# Fitting a minibinder to an Actinomycetota amidohydrolase-related protein

How do you cover exposed aromatic and aliphatic side chains without stranding the charges and backbone groups between them? That is the problem on this amidohydrolase-related domain-containing protein from Actinomycetota, where the site spans helices and loops. All structures and binding effects here are computed estimates, not measurements.

Target: MTTIEAPRAAGTSDPRKTGIIDSDVHPNFVNGIRDLTPYMTETWKNRLGVSGEDWAKGMAAAQFTLPLDYLYINSAGAYREDAARPGMPPATDPDFTAQHLLDTHGIYRAVLLAGQCLGIGAMPDGMVAATIASAYNEWMCERWLQNDVRWRGALCIAPQDPEAAVAEIDRVAKRDGIVAVFMPLGQILMGEKHYWPIYEACARHELPLVVHPSGTENVFAKAPQMAGTPTFYLEWHTALGQIHQSNTLSMICHGVFEKFPELKYIIAEGGFLWALEVMWKLDRDWKGLRNEVPWLTRPPSEYLLDHIRFTTQPFIEPHDPTHVAPLMEMLHADRTLMFSSDYPHWDFDNPDRSLQAVSKELRHKIMVETPRAVYGDRLD

Starting 65-residue binder, the initial lead: SLIDKVLASDDFNDEEKAFLKSVYDKAGETRSFLFVFFWGAADGDPYFRWKLQKKMSKFLIKLRG

Backbone model:
């Protein structure tokens, strides 16, 4: 009979190698734009109409380009009700959110993407958008990143104004907890030279670029979907990948990834199965059309696989779970997918349940290894 | 108008109607009201506003049929 001490629990895994990383979490304002006013100059507060009692009229006038149905009405509610607590709307309290999301699911790091600022790329006044983005970055750093080391941030920029966006990246990129640049969607396709200064700044700081749907794609002057503006939330939410497919084609074909070979590009909540058709059709067509894009020196799918990452929420899977593994293999999901929850939204993907049909080995890559490779040591 | 339909509805209690009316009066018209209310920029208790936003969303769905 042995009386040897049980081995010490020194085999506890290193959280940097085993901890789940959530790539899509949205912090919310308690009082809307007014949460940002402490981070604005008096001149800007006056221009935005948020320095006095008439702030609602000023802010509403600045948004006149948004149609009345811009805020799609979600019959399931926008947010999970249990993300709120008495006195605090969902995701407005970093302490409760850490308990409710991070503690509950054992999340090592969560990347914050702008919530109520997701749509500032639709604003016609780029100086307004840049001011809001800058104020958001200060608010996020102060209220969330300084609160708990498990919060990491994607700094927000105004895509309408590349010069201001570069200056904002340079200003914020070295702050503790910044792991990415979040670029709100704009009306110019992302391969266009308009954005190339932004891509240069991301590459220079070794920061991935992140995009996320917002609903603003439905109010761009040209229709964001080729057939027109969706009527229902269900239509819009199902069609999220359309603008991201267009921007992916634009970036690859314009040679963005040839010019910026270190750039990583994350598509959050944009779907990913459409990338299969993009890779297959683009490679096929490129063989006959390469004279149009002579700067591409490889099959176009290689740029996607090397540079583009997709967050998983809402995880789209076939009705037959045995079809999941072949799809993941065709997608190269061991390289291309990164777990996300989209907390606190109604269609939250639970880290404990959402990838059950995915093999344990692939799940670990999606939840841990791939996001660590994309964000790098800034996660720590 | 939307605010008239809200005030006539049994879906909202008197406190909710008074709040929505006050936001509408400050915003000046229906488009500005919806933007200010759902963006969370209006005055008042943030938890009350959030709960009311959910109720308003359900109400707007009813109006569409």
């Amino acid at each position: 009979m042995t009386t040897i001490e049980a081995p010490r629990a020194a085999g506890t895994s290193d959280p940097r190698k085993t901890g789940i990383i959530d790539s899509d979490v949205h912090p919310n304002f308690v009082n809307g734009i007014r949460d940002l006013t402490p981070y604005m100059t008096e001149t800007w507060k006056n221009r935005l109409g948020v320095s006095g009692e008439d702030w609602a009229k000023g802010m509403a006038a600045a948004q006149f380009t948004l149609p009345l149905d811009y805020l799609y009405i979600n019959s399931a509610g926008a947010y999970r009700e249990d993300a709120a607590r008495p006195g605090m709307p969902p995701a407005t309290d970093p302490d409760f959110t850490a308990q409710h999301l991070l503690d509950t699911h054992g999340i090592y790091r969560a990347v914050l993407l702008a919530g109520q600022c997701l749509g500032i790329g639709a604003m016609p006044d780029g100086m307004v958008a840049a001011t809001i983005a800058s104020a958001y970055n200060e608010w996020m750093c102060e209220r969330w990143l300084q609160n708990d080391v498990r919060w990491r941030g994607a700094l927000c920029i105004a895509p309408q104004d590349p010069e201001a966006a570069v200056a904002e990246i340079d200003r914020v990129a070295k702050r503790d907890g910044i792991v990415a640049v979040f670029m709100p969607l704009g009306q110019i396709l992302m391969g266009e030279k308009h954005y190339w200064p932004i891509y240069e700044a991301c590459a220079r700081h070794e920061l991935p670029l992140v995009v996320h749907p917002s609903g603003t794609e439905n109010v761009f002057a040209k229709a964001p979907q080729m057939a027109g503006t969706p009527t229902f939330y269900l239509e819009w939410h199902t069609a999220l990948g359309q603008i991201h497919q267009s921007n992916t084609l634009s970036m690859i074909c314009h040679g963005v990834f040839e010019k910026f070979p270190e750039l990583k590009y994350i598509i959050a909540e944009g779907g990913f199965l459409w990338a299969l058709e993009v890779m297959w059709k683009l490679d096929r067509d490129w063989k006959g059309l390469r004279n149009e894009v002579p700067w591409l020196t490889r099959p176009p799918s290689e740029y996607l696989l090397d540079h583009i990452r997709f967050t998983t929420q809402p995880f789209i899977e076939p009705h037959d779970p045995t079809h999941v593994a072949p799809l993941m293999e065709m997608l190269h999901a061991d390289r291309t997918l990164m777990f996300s929850s989209d907390y606190p939204h109604w269609d939250f993907d639970n880290p404990d349940r959402s990838l059950q049909a995915v093999s344990k080995e692939l799940r670990h890559k999606i939840m841990v290894e791939t996001p660590r490779a994309v964000y790098g040591d800034r996660l720590d | 108008s939307l605010i008239d339909k809200v005030l006539a509805s049994d879906d909202f209690n008197d406190e909710e109607k008074a709040f929505l009316k006050s936001v509408y009066d400050k915003a000046g018209e229906t488009r500005s009201f919806l933007f200010v209310f759902f963006w969370g920029a209006a005055d008042g208790d943030p938890y009350f506003r959030w709960k009311l936003q959910k109720k308003m969303s359900k109400f707007l769905i009813k109006l569409r049929g």

## Binder helix 3 and its neighbors

The variant with K to F at position 26 and R to E at position 31 is a drop, predicted to bind worse. K26, in helix 2, only grazes target K57, while R31, in helix 3, lies against target L68. The new complex is too uncertain to read, but a shorter, acidic side chain may cover that leucine poorly.

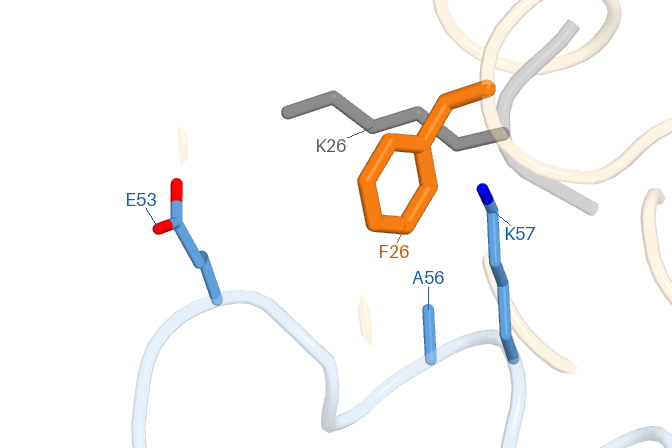
K to F at position 26 near target E53, A56 and K57, with the old side chain gray, the new one orange and target residues blue. Dashes in these pictures mark polar contacts in a single prediction; the text counts only contacts that most of the models share.

After W to Q at position 39 and L to P at position 60, the binder is expected to hold on more loosely than the current lead. W39, in helix 3, brushes target G32, I33 and Q116, and L60 meets target I73. No reliable placement emerges. Glutamine gives up an aromatic surface, and proline could distort helix 4.

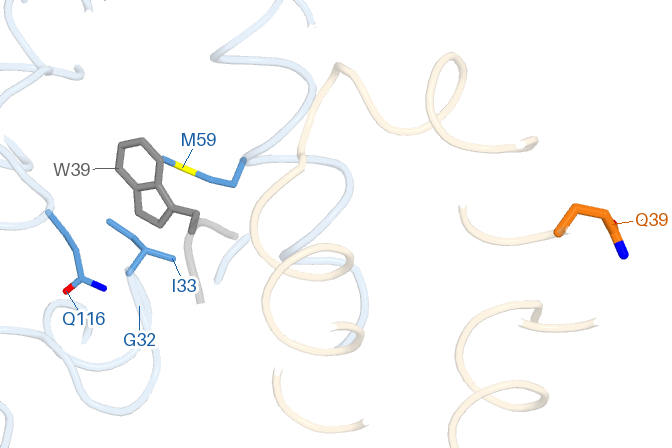
W to Q at position 39, overlaid on the earlier pose, with target G32, I33, M59 and Q116.

Versus the current lead, F to M at position 35 with P to M at position 46 binds worse in the model. F35 covers target M59, Q63 and L66, while P46, early in helix 4, sits against target V30 and P89. The variant's position is unclear. Both edits trade a ring for a flexible chain, which may fit less snugly.

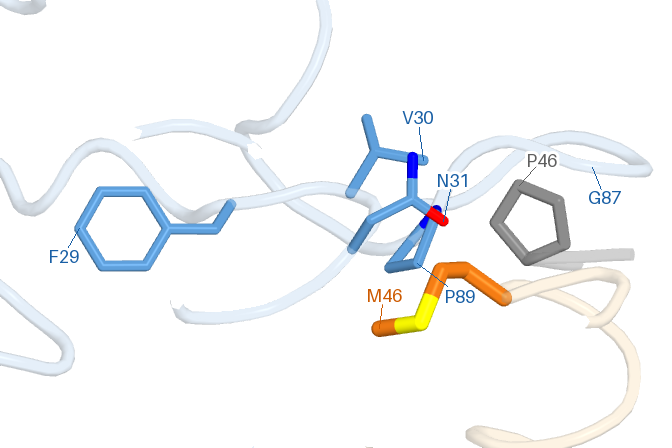
P to M at position 46 beside target V30, N31 and P89.

When K to Y at position 26 and F to Y at position 38 are introduced, predicted binding declines. K26 has little contact to lose, whereas F38, in helix 3, rests on target L71. A hydroxyl could be costly against leucine, though no dependable pose supports that guess.

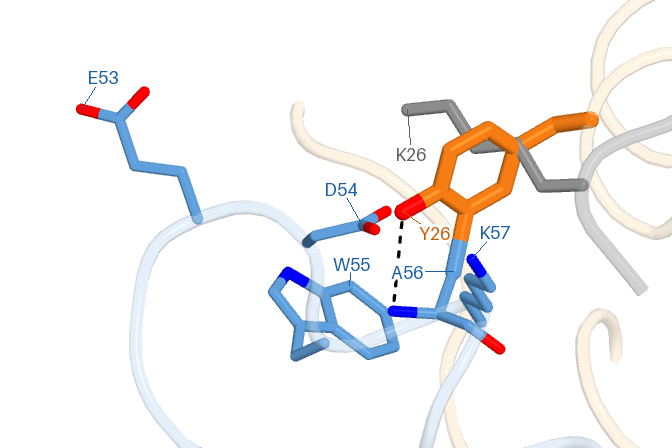
K to Y at position 26 near target D54, W55 and K57.

## Binder helix 4 and the target loops

The variant with P to K at position 46 and Y to W at position 47 is a drop, with weaker computed binding. In the current lead, Y47 lies along target R85, P86 and G87. The new arrangement is unresolved, but the edits bring charge to P46's nonpolar patch and a larger ring next door.

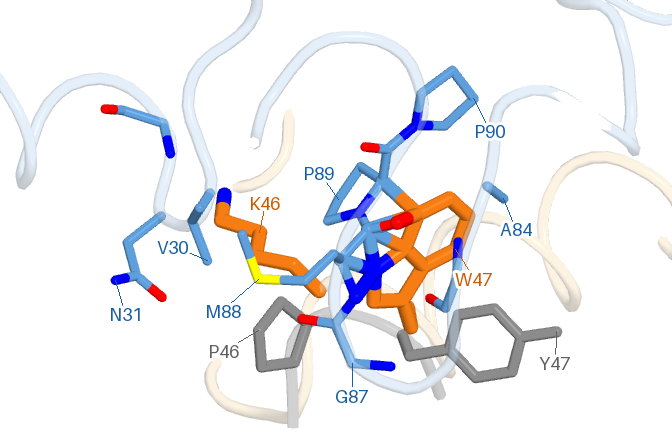
P to K at position 46 and Y to W at position 47, with target V30, R85 and P89.

After D to P at position 43 and W to V at position 50, the modelled grip is looser than the current lead's. D43, in the loop before helix 4, forms a salt bridge with target R34 and touches target W55. W50 spans target A84, P89 and P90. The variant cannot be placed with confidence, but proline cannot form that bridge, and valine is probably too small for that span.

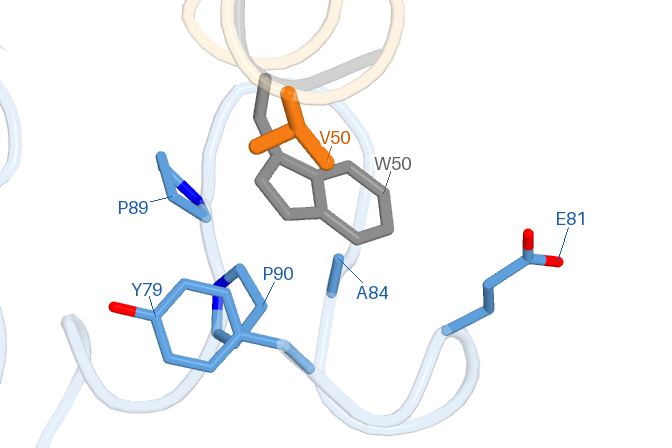
W to V at position 50 among target Y79, A84, P89 and P90.

Versus the current lead, P to V at position 46 with I to E at position 61 is predicted to bind worse. Valine keeps position 46 nonpolar but frees its backbone. Glutamate puts a charge where I61 meets target I73 and S75. Either could matter, and the docking is too doubtful to say.

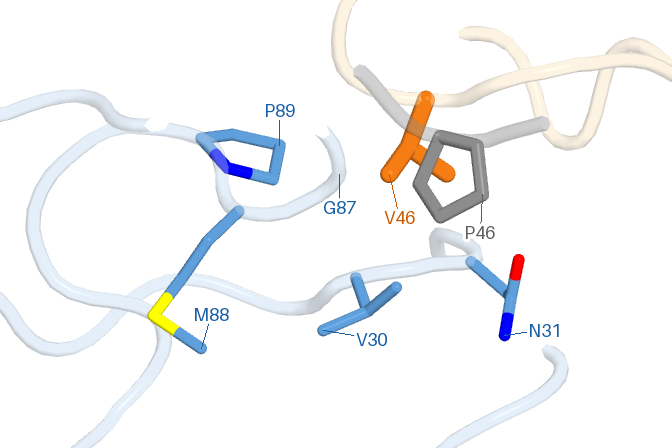
P to V at position 46 beside target V30 and P89.

When V to L at position 36 and P to G at position 46 are introduced, computed binding declines, with no clear pose. V36, in helix 3, touches target W55, and leucine branches differently. Glycine removes the side chain facing target V30 and P89. Every replacement of P46 accompanies a loss, suggesting that its rigid ring matters, although none is tested alone.

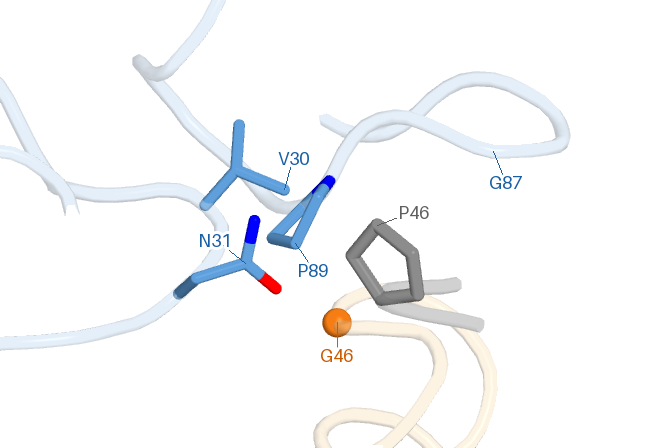
P to G at position 46 near target V30, G87 and P89.

## Around target W55 and Q63

The variant with K to W at position 26 and A to L at position 41 is a drop, expected to bind worse. A41, in the loop after helix 3, touches target W55, so leucine might crowd it. An aromatic replacing the lightly engaged K26 again offers no evident help. The new contacts cannot be trusted.

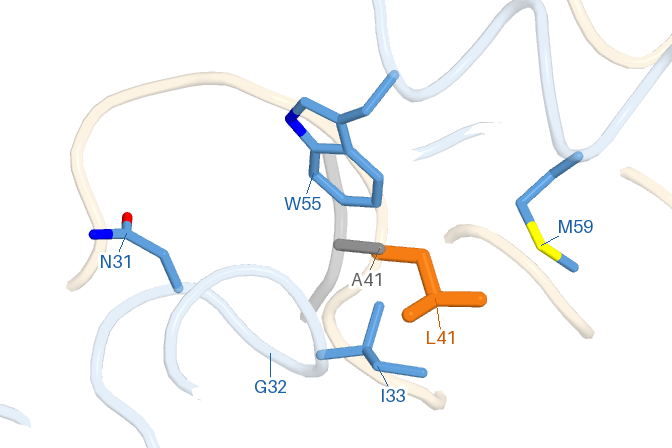
A to L at position 41 near target N31, I33 and W55.

After E to S at position 29 and G to T at position 40, the binder is predicted to hold on far more tightly, and this becomes the current lead. In the loop before helix 3, E29 has no steady partner, and serine just reaches target Q63. G40, at that helix's end, skims target N31 and G32, whereas threonine nestles against target I33 and V50, plausibly filling empty space.

The wider interface shifts too. Binder K26 and A27 meet target W55, and binder R31 hydrogen-bonds to the backbone of target Q63. Binder F35 leaves target L66, and the salt bridges from binder D43 and K54 to target R34 and E81, respectively, disappear. Neither edit can take sole credit.

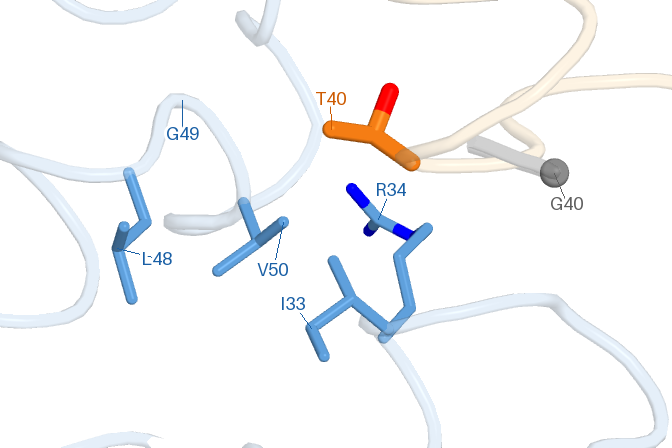
G to T at position 40, with the old binder overlaid on the new pose, beside target I33, R34 and V50.

Versus the current lead, S to A at position 32 with D to P at position 43 binds better in the model, and both edits carry forward. In helix 3, alanine keeps serine's contact with target M59 and its backbone hydrogen bond to target Q63. The hydroxyl's bond to Q63 goes, but binder S29 now supplies one. Binder L34 moves from target L68 to Y72, and binder F38 from target L71 and Y72 to N74.

P43 settles against target W55, which D43 now only grazes. Unlike the earlier design with this proline, this one keeps W50 and has no salt bridge at position 43 to lose, which may explain the difference.

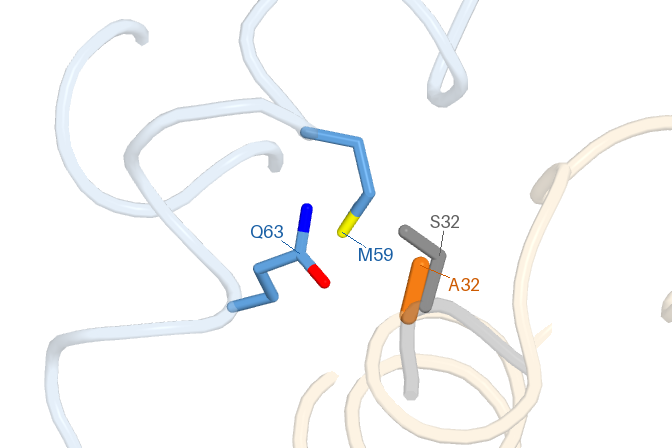
S to A at position 32 beside target M59 and Q63.

## Around target Y72, N74 and E81

When K to F at position 51 and S to T at position 57 are introduced, predicted binding declines sharply. Both sit in helix 4. K51 forms a salt bridge with target E81, while phenylalanine finds no stable partner. S57 hydrogen-bonds to target N74, but threonine, despite its hydroxyl, only brushes target Y72, N74 and G77. Binder A27 also leaves target W55. The lost polar pairings are the likely cost.

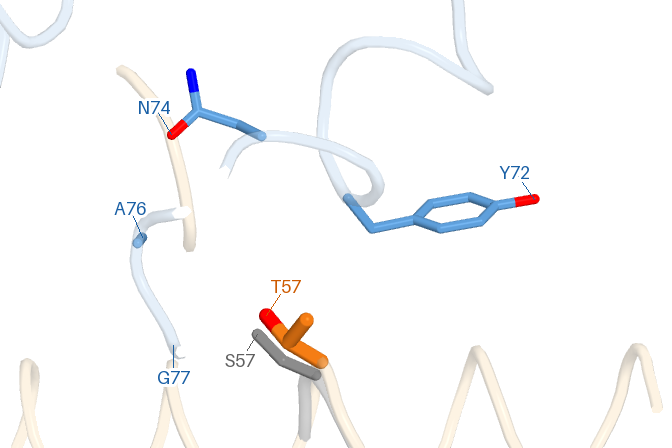
S to T at position 57 near target Y72, N74 and G77.

The variant with V to I at position 36 and L to F at position 60 is a keeper, predicted to bind better. Isoleucine retains valine's branch point and its contacts with target W55 and M59, and also reaches target A56. Phenylalanine, like leucine, lies against target Y72, perhaps covering the ring more fully. Binder F35 regains target L66, while binder A27 and A32 lose target W55 and M59, respectively.

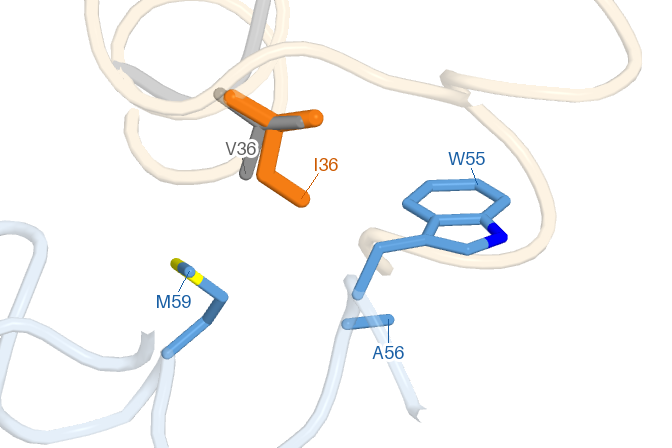
V to I at position 36 against target W55, A56 and M59.

## What this target wants

The best design combines S29, A32, I36, T40, P43 and F60. It has a confidently modelled interface and far better predicted binding than the start.

Final binder: SLIDKVLASDDFNDEEKAFLKSVYDKAGSTRAFLFIFFWTAAPGDPYFRWKLQKKMSKFFIKLRG

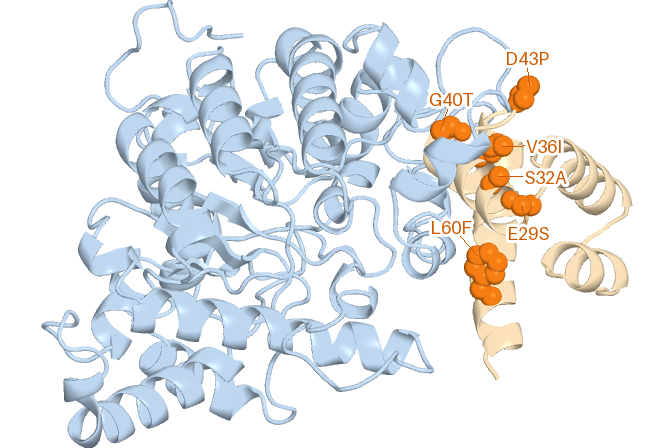
The final complex, with the target pale blue, the binder pale orange and side chains changed from the start as orange spheres.

The predictions favor a largely nonpolar helix 3, with binder F35, I36, W39 and T40 covering target I33, V50, W55, M59 and L66. Binder P43 adds a ring against target W55, and small residues at binder positions 29 and 32 suit target Q63. In helix 4, they favor the rings of P46, Y47 and W50 along the target loop from A84 to P90, and an aromatic at position 60 against target Y72.

The favored polar contacts are binder K26 with target D54, binder K51 and K54 with target E81, and binder S57 with target N74. Binder R31, R49 and R64 hydrogen-bond to the target's backbone.

The predictions argue against replacing binder P46, shrinking W39 or W50, putting proline at position 60, or trading K26 or K51 for aromatics. Since every edit comes with a partner, treat these single-position preferences as inferences.